Redesigning a minibinder against a DUF3284 protein

The target is a DUF3284 domain-containing protein from Bacillota: MKVRQHLQVSAEAFFAEIMTSICADIQKETKKKVRMAILEKGYSYTKRLPKRSTKNAEVIVKVLDCIPNRRYCASFTSQMDITIVSYDIEVMDAGTIAVTYEENYQLKDAYQLKHRFFRDTLLAKDAQKRGIKLLKHIEHCIIKQQKAGAV

The starting binder has this sequence: MSEREELKKAKEEIIRQLEELIEALVEFIEKAEEEGGINEELKKEAEILLERAEFVKEEAESAPVLHPFDEVRPERALEHLKVEVAFLLS

Structure prediction before any mutation:
């Protein structure tokens, strides 16, 4: 799935919002405060699901690409699936960007079910709606933070 | 309603929907075991979906509610599960 949206925020504000969220998640999972500079291609951390008795109750996050103000790509791997997301940022005008959000989702073989071809069509449509909602929500968070700081 | 409260309610809605799917899957499996004549393959599919739904529910329960894209993976997995469970139960 791939969607492209025009957002009324700067590339720097959008990228900073992504980096802030990732650093907060890393701090929650590792109990270490991390700087945004550590988020380079090849950085990895593990999210452990609390109170699960199974040894496979974790999600491995890997930074696949990180180009300041232009691109972020990461993978999320669990026992059941692999998710790859990317954000590509293009500056359009002063204070306006175009963001291309791409998401690839794949179930591991042990979790695949028969009769999948009808599911793929429905999932593609829902994934596009979700991607647009995500980008608009990130835009909303940035604008709200700017208004709170402007006074 | 604050942004944080909106994100918390969205997370709670994802968990509520997962609980509904889990209940439906448990009922399907229990009926399959009681009747003894239900297709073994459909029971296996329901058990796989149940394992996935329980994993995603725990993931959603542990997710922070700081930024919208922290919830992306649970919401994505829920959309997949809803379609697959609807197909199974049809």
């Amino acid at each position: 799935m791939k969607v492209r949206q025009h957002l009324q925020v700067s590339a720097e504000a959008f990228f900073a919002e992504i980096m802030t969220s990732i650093c907060a998640d890393i701090q929650k999972e590792t109990k270490k405060k991390v700087r945004m500079a550590i988020l380079e291609k090849g950085y990895s951390y593990t999210k452990r699901l609390p109170k699960r008795s199974t040894k496979n109750a974790e999600v491995i996050v890997k930074v696949l690409d990180c180009i300041p103000n232009r691109r972020y790509c990461a993978s999320f791997t669990s026992q059941m699936d692999i998710t790859i997301v990317s954000y590509d940022i293009e500056v359009m005008d002063a204070g306006t960007i175009a963001v291309t959000y791409e998401e690839n989702y794949q179930l591991k073989d042990a979790y695949q079910l028969k009769h999948r071809f009808f599911r793929d069509t429905l999932l593609a449509k829902d994934a596009q709606k979700r991607g647009i909602k995500l980008l608009k929500h990130i835009e909303h968070c940035i604008i709200k933070q700017q208004k709170a700081g402007a006074v | 309603m604050s942004e944080r409260e909106e994100l918390k309610k969205a997370k709670e809605e994802i968990i509520r929907q997962l609980e509904e799917l889990i209940e439906a899957l448990v009922e399907f499996i229990e009926k399959a075991e009681e009747e003894g004549g239900i297709n073994e393959e459909l029971k296996k599919e329901a058990e796989i979906l149940l394992e996935r739904a329980e994993f995603v529910k725990e993931e959603a329960e542990s997710a922070p509610v700081l930024h919208p894209f922290d919830e992306v993976r649970p919401e994505r997995a829920l959309e997949h599960l809803k379609v697959e469970v609807a197909f199974l139960l049809s």

All structures and effects on binding are computed, and none has been tested experimentally.

Is V72S, in the binder's third helix, deleterious to binding? No, it is predicted to be neutral. Valine rests against the target's L134, while serine instead hydrogen-bonds to the target's Y101, E103 and R130. The polar gains may simply offset the lost hydrophobic contact. The starting design remains the template, the best design so far and the basis for the next mutant.

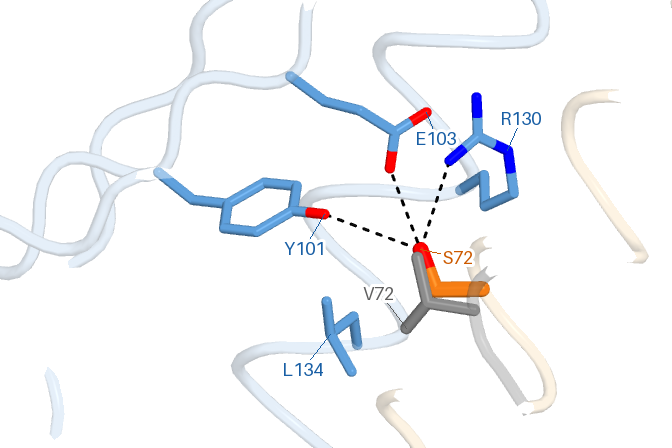
V72S beside the target's Y101, E103, R130 and L134, with the old side chain gray, the new one orange and target residues blue. These views use one predicted model apiece and draw its polar contacts as dashes; the text follows the consensus of the predictions, so the two can differ.

Imagine a mutant that differs from the template only by F69Q, early in the third helix. How would its affinity compare? It is predicted to be higher. Phenylalanine lies against the target's I18, S21 and I138. Glutamine still touches I18 and adds hydrogen bonds to the target's S21 and Y87, suggesting that this partly polar site suits an amide. F69Q joins the template.

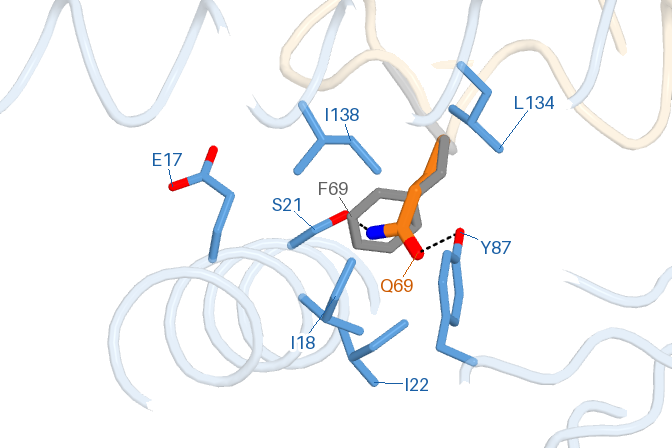
F69Q with the target's I18, S21, Y87 and I138.

Is it true that E58D in the second helix, together with E84D in the third, would leave binding unaffected? No, predicted binding rises. Both edits shorten an acidic side chain. D58 gives up hydrogen bonds to the target's R52 backbone and T54, keeps touching R52 and picks up L49. D84 retains the salt bridge to the target's R119 and adds contact with L113. Neither edit can be credited alone, and both are carried forward.

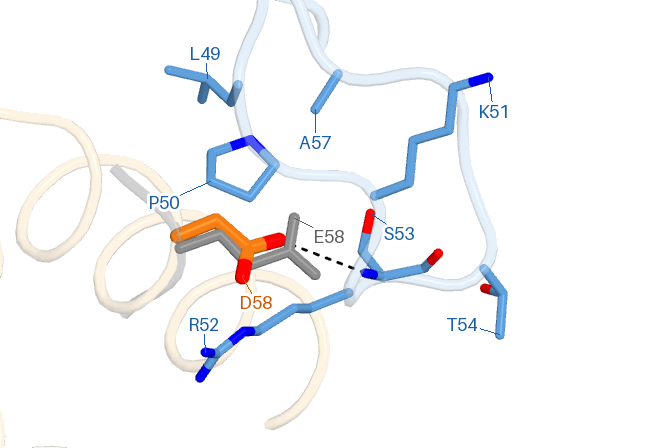
E58D with the target's L49, R52 and T54.

Would dropping V83T, late in the third helix, mean missing a better binder? No, it is expected to bind about the same. Valine touches the target's R119 and L123, while the similarly sized threonine keeps only R119. Losing that leucine contact seems to cost little. The template keeps valine.

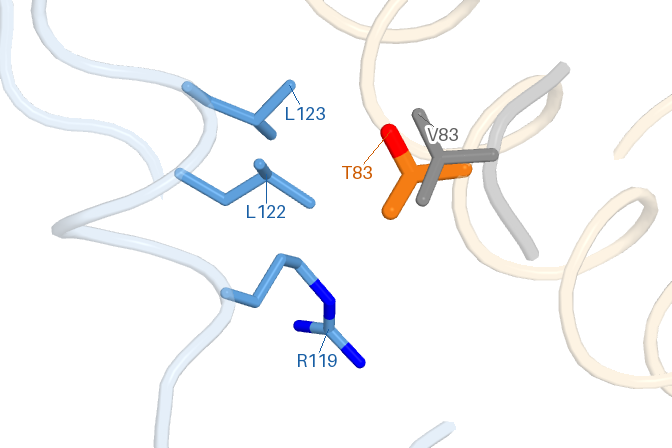
V83T with the target's R119 and L123.

Does E3D, near the start of the first helix, harm binding? No, the modeled effect is neutral. The side chain trades contact with the target's C141 for a salt bridge to its K144. An exposed ion pair competes with water, which may explain the lack of benefit. The edit is not kept.

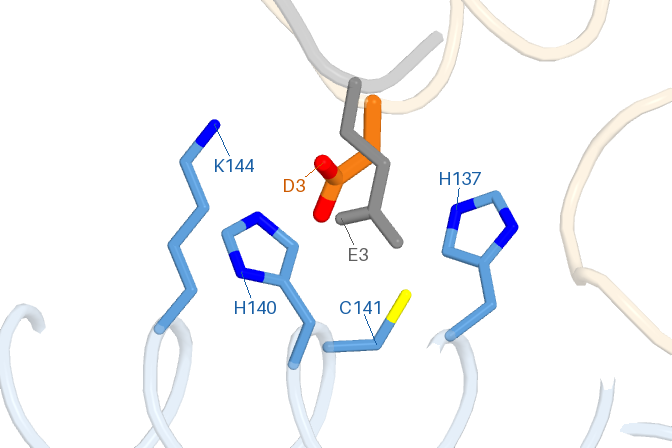
E3D with the target's C141 and K144.

Suppose the template carries F55D, in the second helix. What happens to affinity? It is predicted to fall sharply. The phenylalanine ring nestles among the target's L49, A57, V59, S78 and M80. Aspartate replaces all of that with a hydrogen bond to the target's N56. A small, charged group is probably a poor substitute in this largely hydrophobic pocket, and F55 stays.

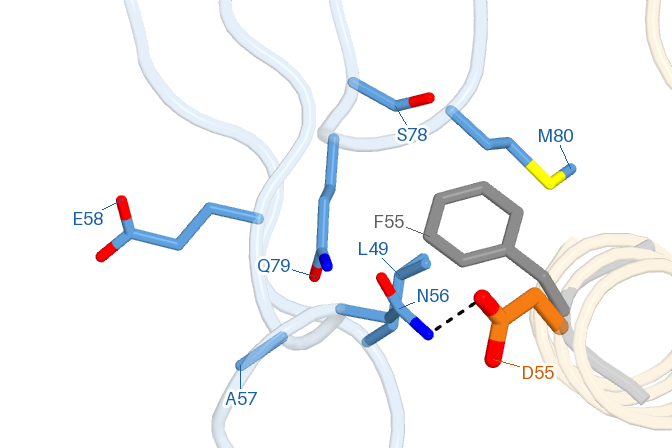
F55D with the target's L49, N56, A57, S78 and M80.

Would D58Y, back in the second helix, leave binding unchanged? No, predicted binding drops. Aspartate touches the target's L49 and R52, whereas tyrosine touches only R52. The edit also removes a negative charge beside the target's K51 and R52, a plausible cost. The template keeps D58.

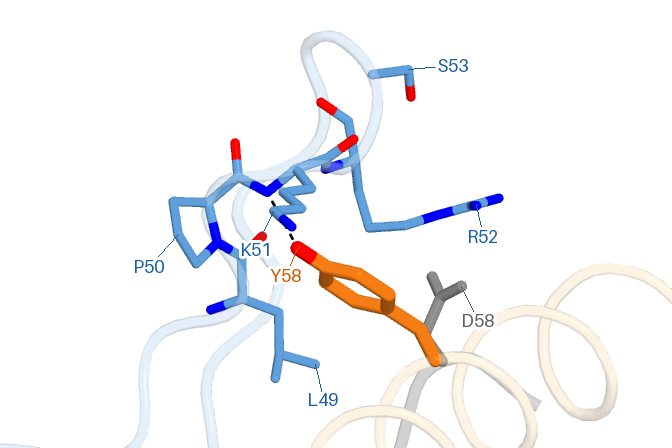
D58Y with the target's L49, K51 and R52.

Would skipping the third-helix pair V72L and E75K mean overlooking a better binder? No, computed binding declines. Leucine touches the target's L134 just as valine does. At position 75, however, a salt bridge to the target's K133 gives way to a lysine lying against R130 and close to K133, both positive themselves. Repulsion is a likely explanation, though the edits are not tested separately. Neither is kept.

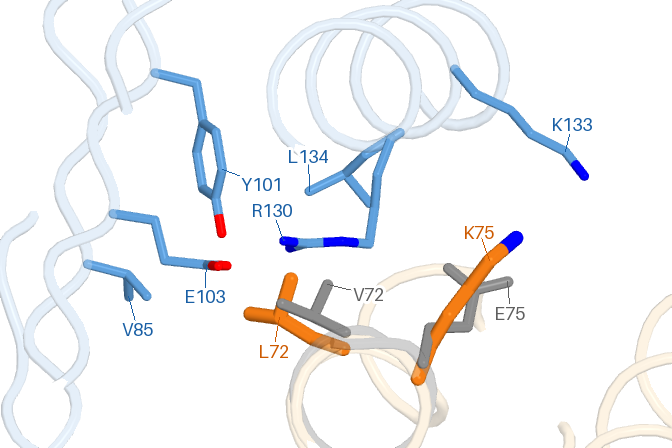
V72L and E75K with the target's R130, K133 and L134.

Is V83D, in the third helix, detrimental? No, it is predicted to be advantageous. Where valine merely rests against the target's R119 and L123, aspartate forms salt bridges with R116 and R119, plus a backbone hydrogen bond with R116. Since uncharged threonine makes little difference here, the negative charge probably drives the gain. V83D enters the template.

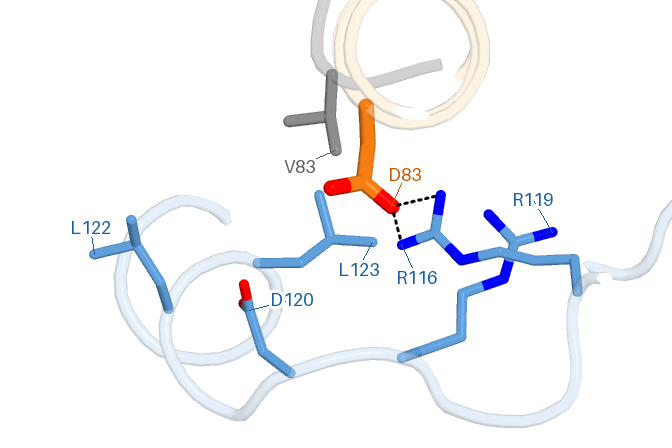
V83D with the target's R116, R119 and L123.

Picture the template with only H80V changed, one helical turn earlier. How does affinity compare? It is predicted to be roughly unchanged. Histidine touches the target's Y105 and L123, and the smaller valine keeps just Y105. Elsewhere, the binder's Q69 regains hydrogen bonds to the target's S21 and Y87, lost when E58D and E84D came in, but lets go of I138. The template stays as it is.

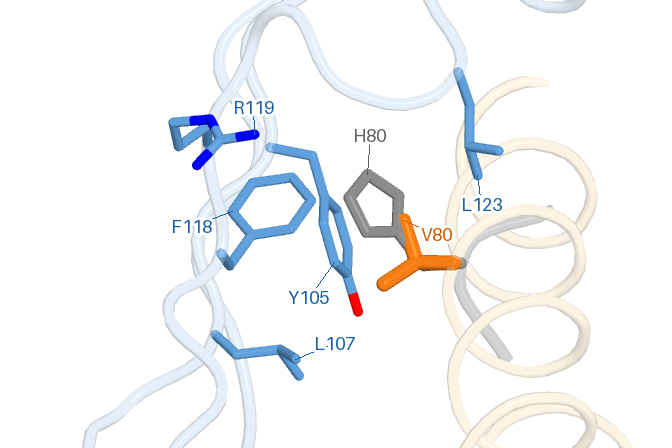
H80V with the target's Y105 and L123.

Is it true that combining V72Q, E75Q and H80V along the third helix would make no difference? No, binding is predicted to rise. Q72 preserves contact with the target's L134 and adds a hydrogen bond to R130, offering both kinds of interaction that valine and serine provide separately. Q75 lies against R130 as the glutamate does, and V80 again keeps only Y105. H80V alone is neutral, which points toward the glutamines or the combination without singling out an edit. All three are carried forward.

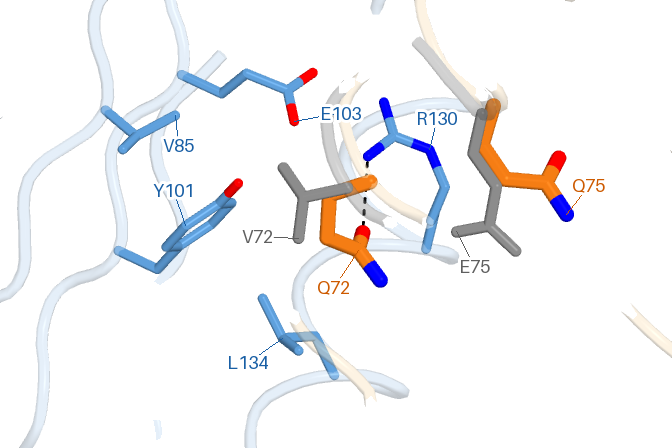
V72Q and E75Q with the target's R130 and L134.

Would leaving out E45D, in the second helix, mean passing up an improvement? No, modeled binding is about the same. The shorter acid still touches the target's L113 but loses a hydrogen bond to the K114 backbone, which apparently contributes little. E45 remains.

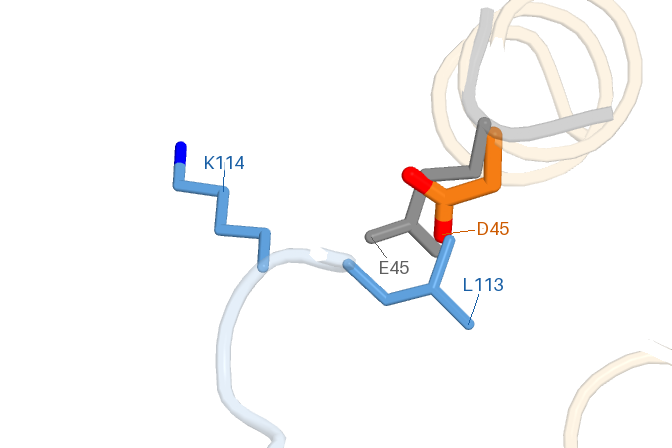
E45D with the target's L113 and K114.

Is R52Y, in the binder's second helix, deleterious? Yes, the predicted loss is large. The binder's arginine lies along the target's M80, L107 and Y111 and hydrogen-bonds to the Y111 backbone. Tyrosine keeps M80 and L107 and finds hydrogen bonds to the target's D81 and Y105, but loses Y111 entirely. A rigid ring may be unable to match arginine's flexible reach, although the contacts do not fully explain so large a drop. The arginine stays.

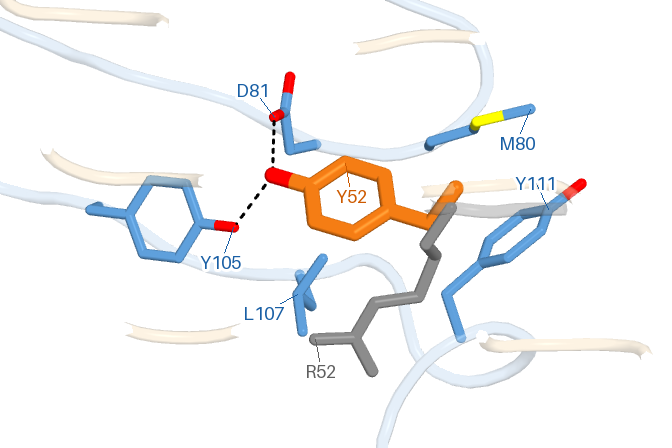
R52Y with the target's M80, D81, Y105, L107 and Y111.

Imagine changing only V65T, in the loop between the binder's second and third helices. Where would affinity land? The prediction puts it level with the template. Neither side chain makes a lasting contact with the target, so the added hydroxyl presumably has little to affect. The edit is set aside.

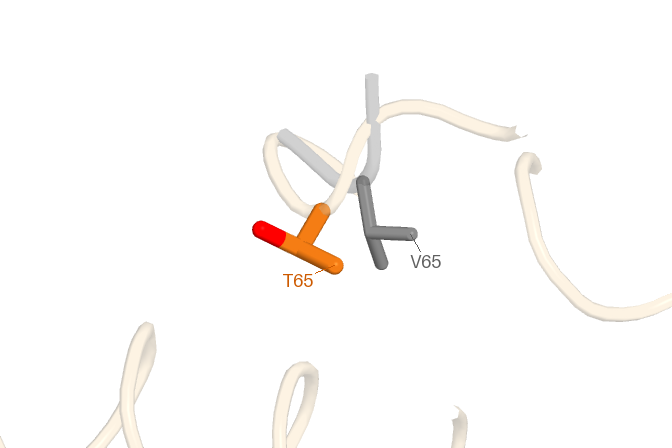
V65T, with no target residue close enough to be drawn.

Would R52Q and D58V in the second helix, plus A77W in the third, leave binding unaffected? No, it is expected to drop. The binder's Q52 holds on to the target's M80 and Y111, including the backbone hydrogen bond, but loses L107. V58 touches the target's L49 in place of K51 and R52, giving up a salt bridge to the latter. W77 extends alanine's contact with the target's Y105 to M80, D81 and L107. The added bulk may not make up for the lost interactions, but the blame cannot be divided. None of these edits is kept.

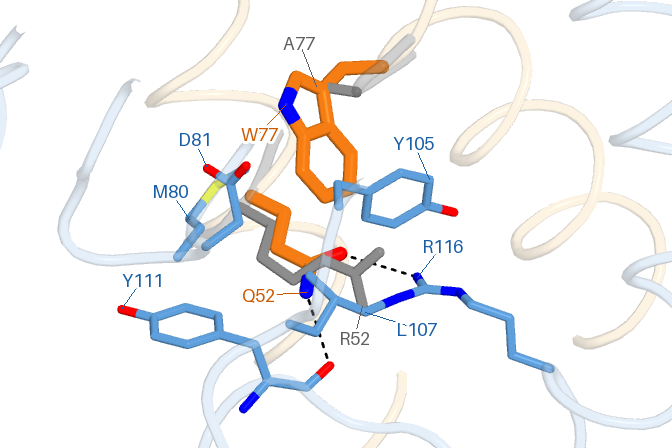
R52Q and A77W with the target's M80, D81, Y105, L107 and Y111.

Would discarding Q72W, in the third helix, mean missing a better binder? No, predicted binding declines. Tryptophan abandons glutamine's hydrogen bond to the target's R130 and its contact with L134, settling against F76, T83 and V85 instead. The binder's Q69 also loses its hydrogen bond to the target's Y87. The ring may be too bulky to fit without disturbing its neighbors, so Q72 stays.

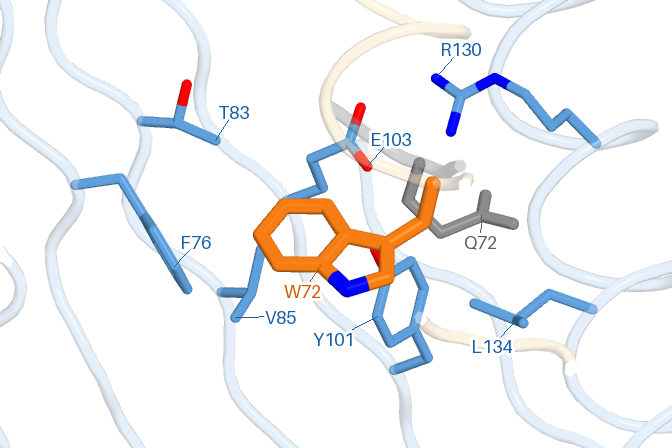
Q72W with the target's F76, T83, V85, R130 and L134.

The best design carries E58D, F69Q, V72Q, E75Q, H80V, V83D and E84D, and is predicted to bind far better than the starting binder, with a confidently modeled interface. Its sequence is: MSEREELKKAKEEIIRQLEELIEALVEFIEKAEEEGGINEELKKEAEILLERAEFVKDEAESAPVLHPQDEQRPQRALEVLKDDVAFLLS

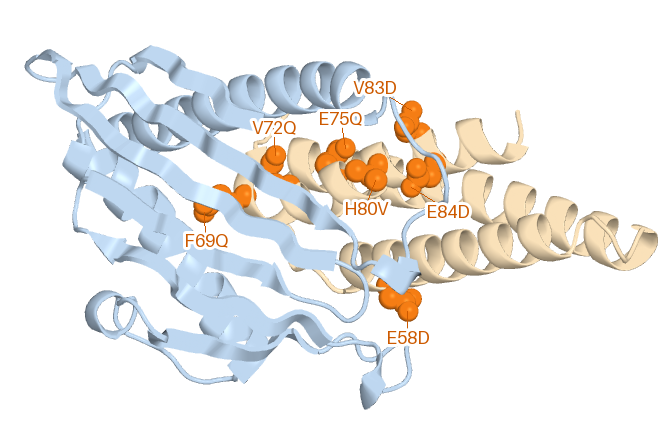
The final complex, with the target pale blue, the binder pale orange and side chains that differ from the start as orange spheres.

So what does this target want? On the binder's second helix, the predictions favor keeping F55 in the pocket lined by the target's L49, V59 and M80, and keeping arginine at 52 against the target's M80, L107 and Y111. They also favor a short acid at 58, beside the target's K51 and R52.

On the third helix, they favor glutamine at 69, where it can both touch the target's I18 and hydrogen-bond to S21 and Y87. Glutamines at 72 and 75 suit the area around the target's R130, though the evidence for them comes as a group. Aspartates at 83 and 84 complement the target's R116 and R119, with the clearest support for 83. Binder positions 3, 45, 65 and 80 tolerate the modest changes tried.

The predictions argue most strongly against aspartate at 55 and tyrosine at 52. They also disfavor tyrosine at 58, tryptophan at 72 and, less certainly, a positive charge at 75 facing the target's R130 and K133.